Binder replacements against a four helix bundle protein

The target was a four helix bundle protein, with this sequence: MEHKGYKKLRVWEEAHKLVLLVYKETKGFPREELFGLTSQLRRAVISVPANIVEGQVKNSRRSFIQFLNIANGSLVEVEYYLELAKELNFLTEKQFKKLDEQRIVVGGLLNGLIKFLRKP

The starting minibinder had this sequence: SWAPYAKALEEQPTLLLILAIAYYATKAAQEADTEEAKQGLREFQPILEKYLDRKLESTTDPGDRARLERAQRRLRKAIREMN

The predicted pose of the binder on its target:
């Protein structure tokens, strides 16, 4: 059986790592945010690897780029929600730095892949 | 409740925090389905817009200004359509 290529991509692996870190670090958020900021942050971060996978299986360079751009948009949402969580004191500075550094790694890999795919 | 978000703006109204709160408020307005949620946003909007306006007055970078202006337009549209 063919191995799923999306699980081999570094960008997917680092996005998956970011999802796990977000779920771990949001466990301590106030209960009143469970269906507010916590839910929105978790939804945004899950969308990143989901769109990488969706794009990869479409079997088209143009479609892949479109889904990677959607993944980038979700990553901007994550950036905003992490900033909110920091400034609302739901994350310590150490927790924020860990999450934000991982977000930046994913962003760099996404942008690099898009740039590669846009080459003739 | 928007009170913690208003307090955060009062304490440290950085560019990124203002943009993040504007984005979250816009999404909340698009998804508001109870009168309580809608009323909270109506009450919070002038508070948030005060910080958006102040940040625009002090921001000279064209890219940052564009981000703030876009955030303000999107917020206003979402609240208008919510009503």

All structures and binding outcomes described here were predicted, and none came from measurement.

The first mutant, L16I in the binder's second helix, scored below the starting design. Neither version could be placed reliably on the target, so no contact explained the preference for leucine. The start remained the running best.

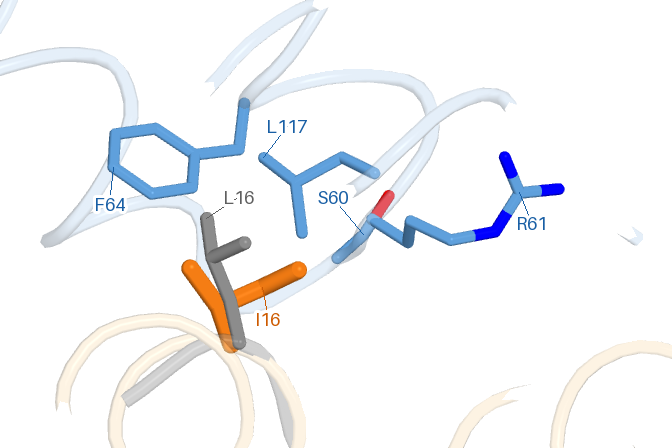
L16I near target S60, R61, F64 and L117, with the old binder laid onto the new pose, the old side chain gray, the new one orange and target residues blue. In every panel, a dashed line is a polar contact in that particular model; a bond that most other predictions lack is treated as absent in the text.

Q12K, in a binder loop, ranked better and became the running best. The complex now had a credible arrangement, in which the lysine formed a salt bridge with target E87. A positive charge in place of neutral glutamine probably helped locate the binder beside this acidic residue.

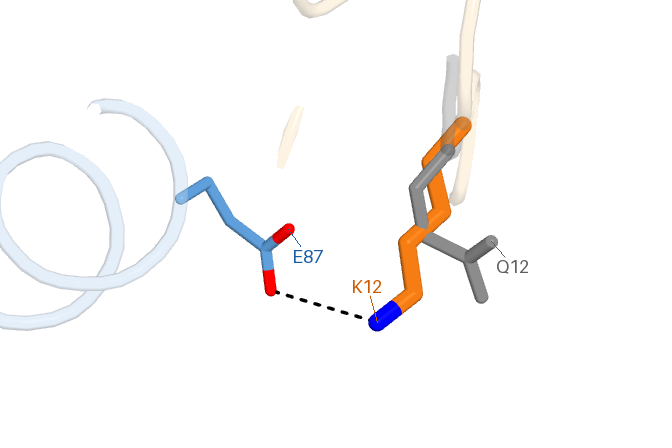
Binder replacement Q12K beside target E87.

Y5Q, in the binder's first helix, was predicted to be highly damaging. The tyrosine had hydrogen-bonded to target E33 and rested against target L84 and L88; with glutamine, the binder's placement became uncertain. An amide was probably a poor substitute for a ring beside these leucines.

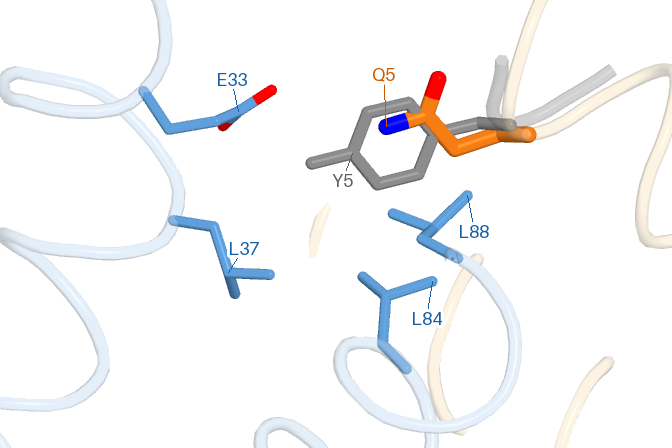
Y5Q with target E33, L37, L84 and L88.

Y5E ranked far worse than the running best and also left the binding mode unresolved. Glutamate removed the same ring and may have repelled target E33, although the neutral glutamine had fared badly without any charge. Binder Y5 stayed.

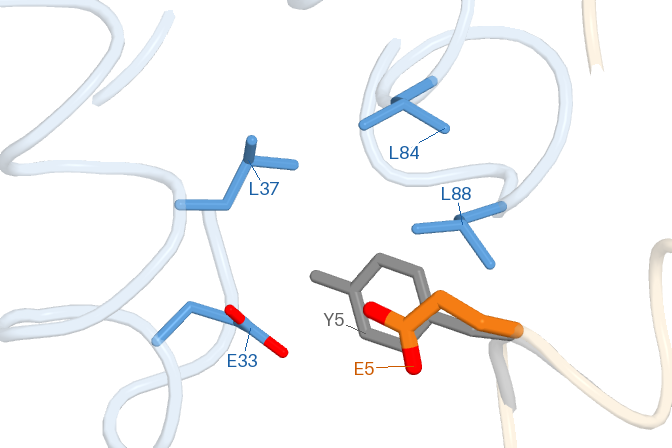
Y5E laid onto the earlier design's pose, with target E33, L37, L84 and L88.

The double mutant K12R/E31I was disfavored by the calculation and dropped. Binder K12 had paired with target E87, and binder E31, in the second helix, had hydrogen-bonded to target Q40. Arginine kept the charge, whereas isoleucine had no polar group to offer, but the mutant had no dependable placement and neither replacement was tested alone.

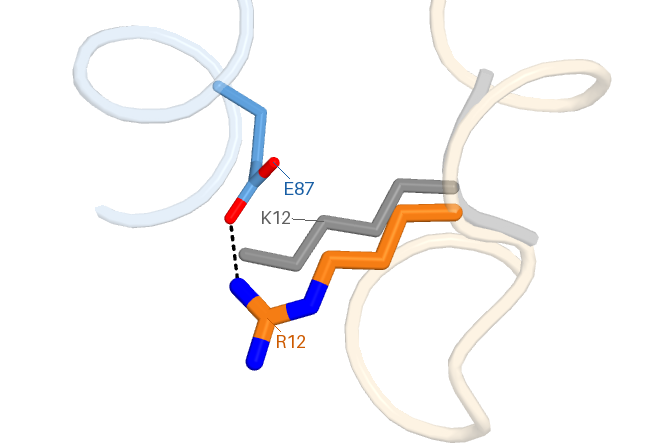
The K12R replacement beside target E87.

L17F, in the second helix, was predicted to stabilize the complex and was kept. Leucine had touched target E87, while phenylalanine reached target L84 as well, and binder K12 settled against E87. The broader ring plausibly covered more of the nonpolar surface there.

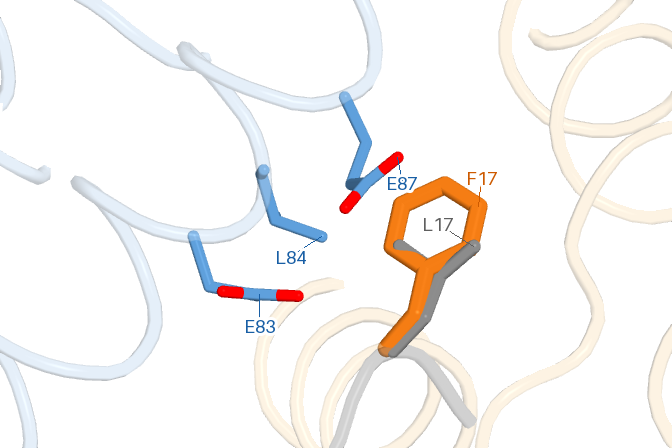
L17F with target E83, L84 and E87.

E11R, in the first helix, scored above the running best and was carried forward. Glutamate had made no consistent contact, whereas arginine hydrogen-bonded to the backbone of target E87, although binder K12 lost its packing against that residue. Either the new bond or the removal of a negative charge near an acidic surface could have helped.

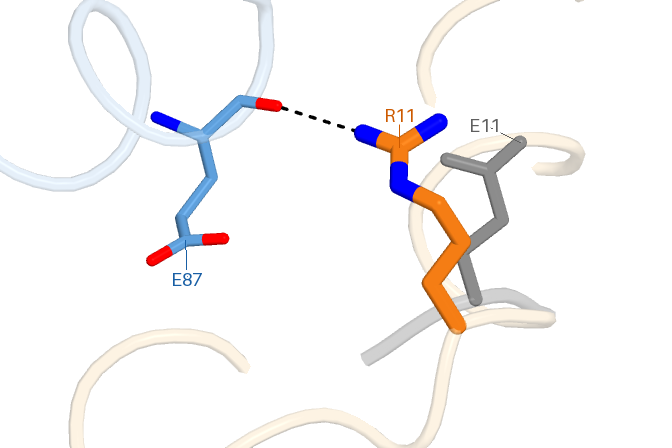
E11R beside target E87.

The calculation favored Y23H/A28M, and both second-helix replacements joined the running best. Histidine preserved the tyrosine's hydrogen bond to target E77 and its contacts with target E77, Y80 and Y81. Methionine reached target G36 and Q40, where alanine had made no lasting contact, and binder K27 gained a salt bridge to E77. The benefit could not be assigned to either replacement alone.

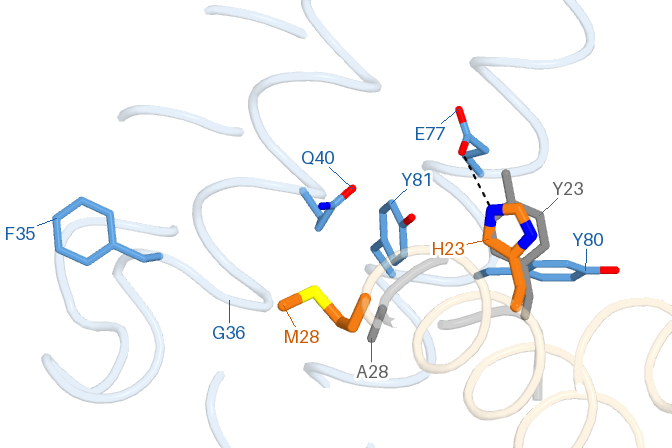
Y23H/A28M with target F35, G36, Q40, E77, Y80 and Y81.

Y24F, also in the second helix, ranked worse and was set aside. Phenylalanine lay against target G36, L37, Q40, Y81 and L84 just as tyrosine had, but lacked the hydrogen bond to the backbone of L37. This suggested that the hydroxyl contributed something beyond the fit of the ring.

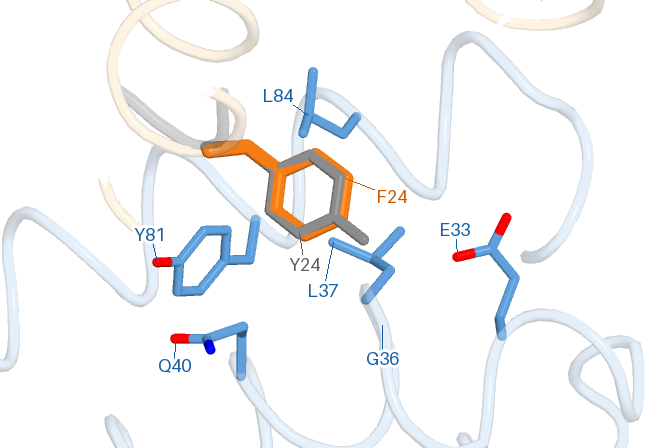
Y24F among target E33, G36, L37, Q40, Y81 and L84.

F17H was predicted to destabilize the complex. Phenylalanine by then spanned target E83, L84 and E87, while histidine touched only E87. The smaller, more polar ring seemed less able to cover the leucine and the aliphatic stems of the glutamates, so binder F17 remained.

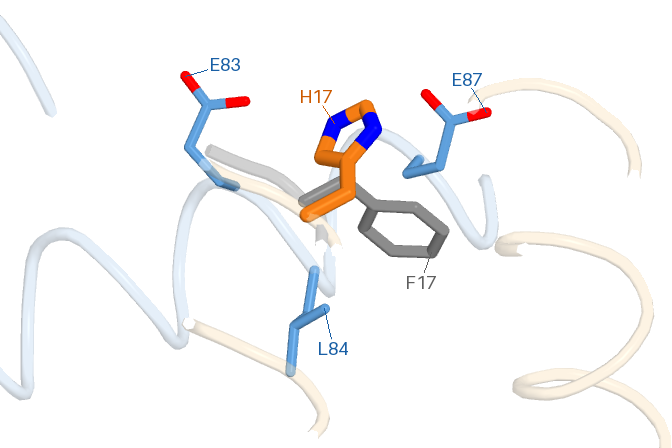
F17H with target E83, L84 and E87.

M28Q was predicted to be tolerated, ranking about level with the running best. It exchanged methionine's packing against target G36 and Q40 for a hydrogen bond to Q40, apparently an even trade beside this polar residue. Methionine was retained.

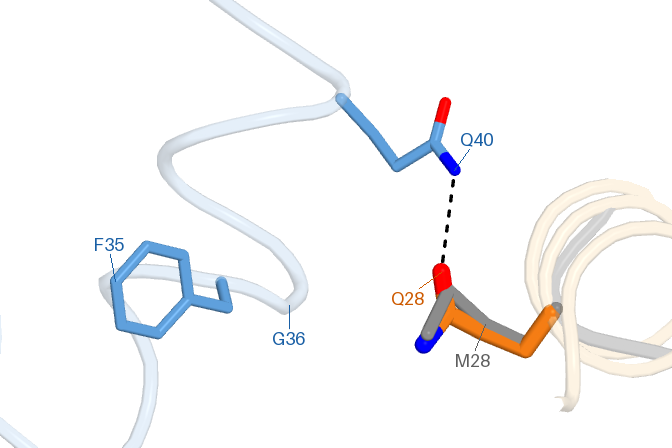
M28Q near target F35, G36 and Q40.

Y24V scored far below the running best. Of the tyrosine's partners, the short, branched valine reached only target Y81. Binder R11 and E31 also lost their hydrogen bonds to target E87 and Q40, respectively, suggesting that the large ring helped seat distant parts of the binder.

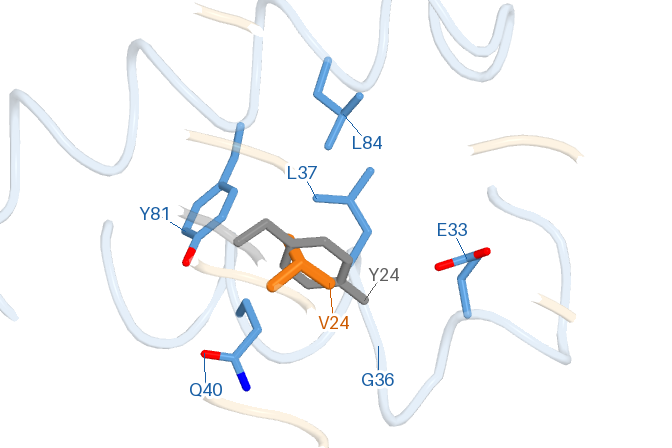
Y24V with target E33, G36, L37, Q40, Y81 and L84.

R11A left the ranking essentially unchanged and was not adopted. Alanine gave up the hydrogen bond to the backbone of target E87 and made no persistent contact of its own. The earlier gain at binder position 11 therefore probably owed more to removing glutamate than to the arginine's bond.

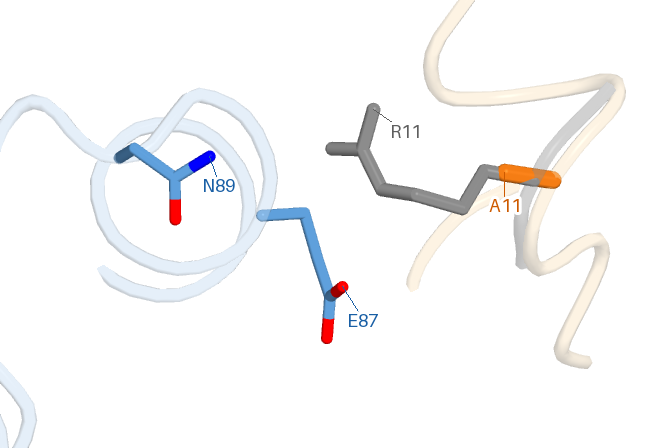
R11A near target E87 and N89.

I21T, in the second helix, was predicted to be advantageous and entered the running best. Isoleucine had leaned on target L84, which threonine only grazed. The contacts did not explain the gain, though a smaller side chain may have eased crowding.

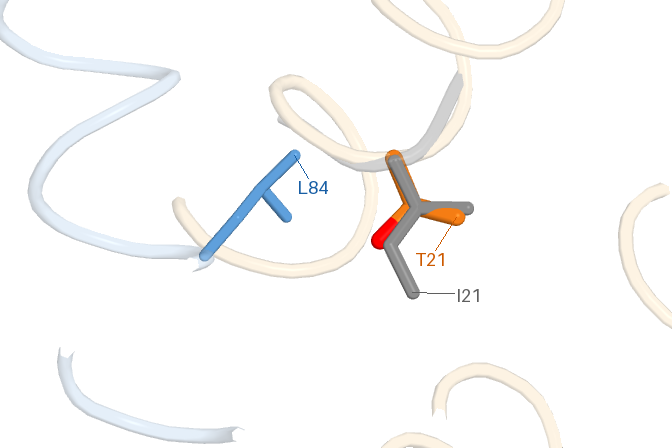
I21T beside target L84.

The calculation strongly disfavored Y24R. Arginine formed a salt bridge with target E33, hydrogen-bonded to target Q40 and still touched target L37 and L84, but lost the tyrosine's backbone bond and its contacts with target G36 and Y81. Binder Y5 gained contact with target L84, while binder L19, M28 and E31 lost interactions with target Y80, G36 and Q40, respectively. The new polar bonds apparently could not make up for the tyrosine's fit.

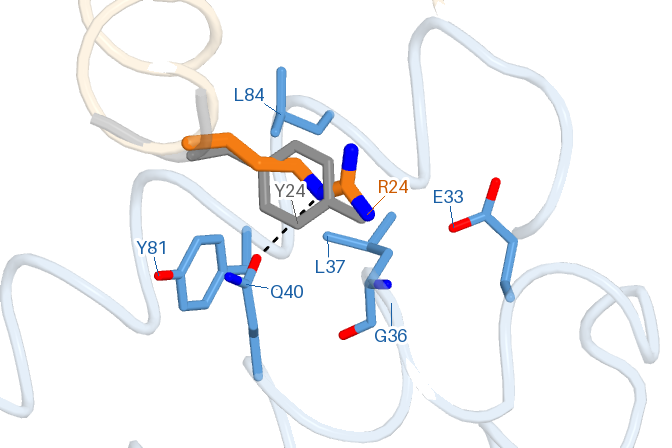
Y24R among target E33, G36, L37, Q40, Y81 and L84.

K27I, in the second helix, scored about the same as the running best, which kept its lysine. The salt bridge to target E77 gave way to glancing contacts with target Q40, E77 and Y81, and binder M28 lost touch with target G36. That salt bridge thus appeared dispensable.

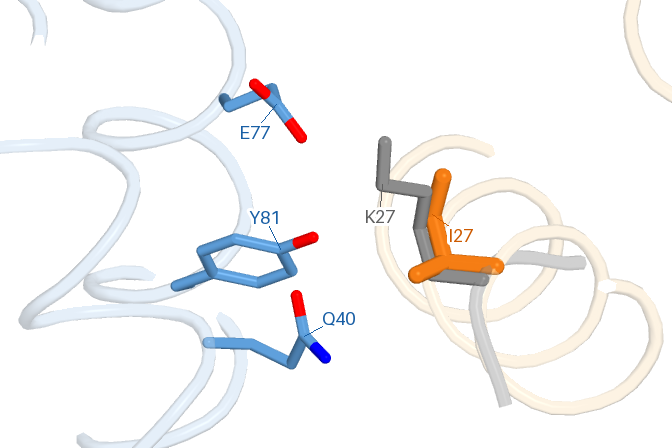
K27I with target Q40, E77 and Y81.

Y24Q ranked far worse and was discarded. Glutamine retained only the contact with target L84 and did not reproduce the hydrogen bond to the backbone of target L37, while binder Y5 again gained contact with L84. A flexible polar side chain seemed unable to fill the space the ring had occupied.

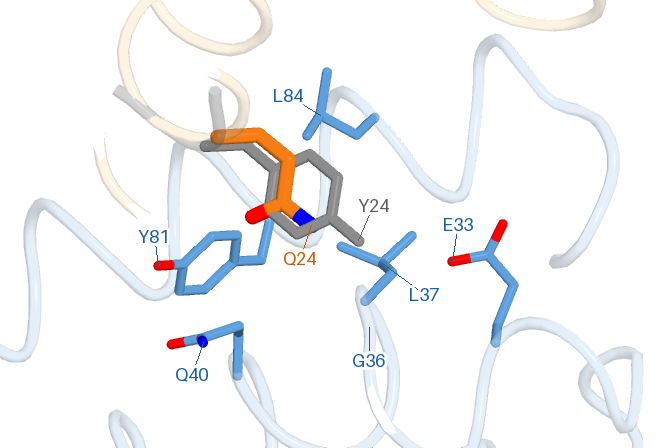
Y24Q with target E33, G36, L37, Q40, Y81 and L84.

The best design overall carried E11R/Q12K/L17F/I21T/Y23H/A28M, ranked far better than the start and had a confidently predicted interface. Its sequence was: SWAPYAKALERKPTLLFILATAHYATKMAQEADTEEAKQGLREFQPILEKYLDRKLESTTDPGDRARLERAQRRLRKAIREMN

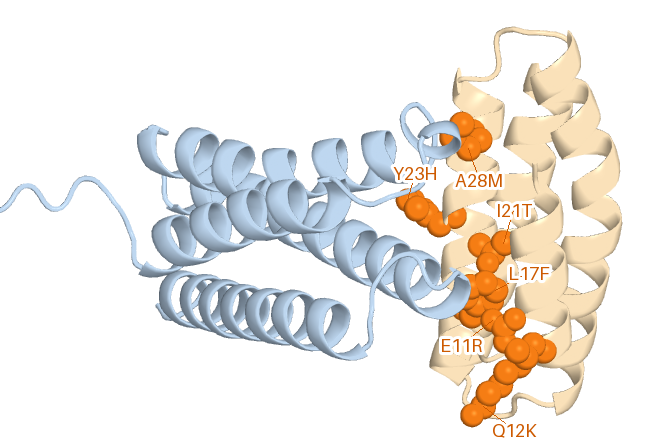
The final complex, with the target pale blue, the binder pale orange and side chains that differ from the start as orange spheres.

The predictions favored a binder whose second helix covered target Y80, Y81 and L84, with aromatic side chains at key positions. Binder position 24 called for tyrosine, with its ring against the target and its hydroxyl bonded to the backbone of target L37. Phenylalanine there was worse, and valine, arginine and glutamine were far worse. Tyrosine was also strongly preferred over glutamine or glutamate at binder position 5, beside target L88, and phenylalanine outranked leucine and histidine at position 17. Binder L16, L19, A20 and H23 surrounded target Y80, while binder E31 engaged target Q40 and R43, although their separate contributions were largely untested.

Near target E87, the calculations favored lysine over glutamine at binder position 12 and avoiding glutamate at position 11, where arginine and alanine ranked alike. Threonine was preferred to isoleucine at binder position 21, while positions 27 and 28 each accepted a polar or a nonpolar side chain. Above all, the predictions argued against giving up the rings of binder Y5 and Y24, even where, as at position 24, a new salt bridge came in exchange.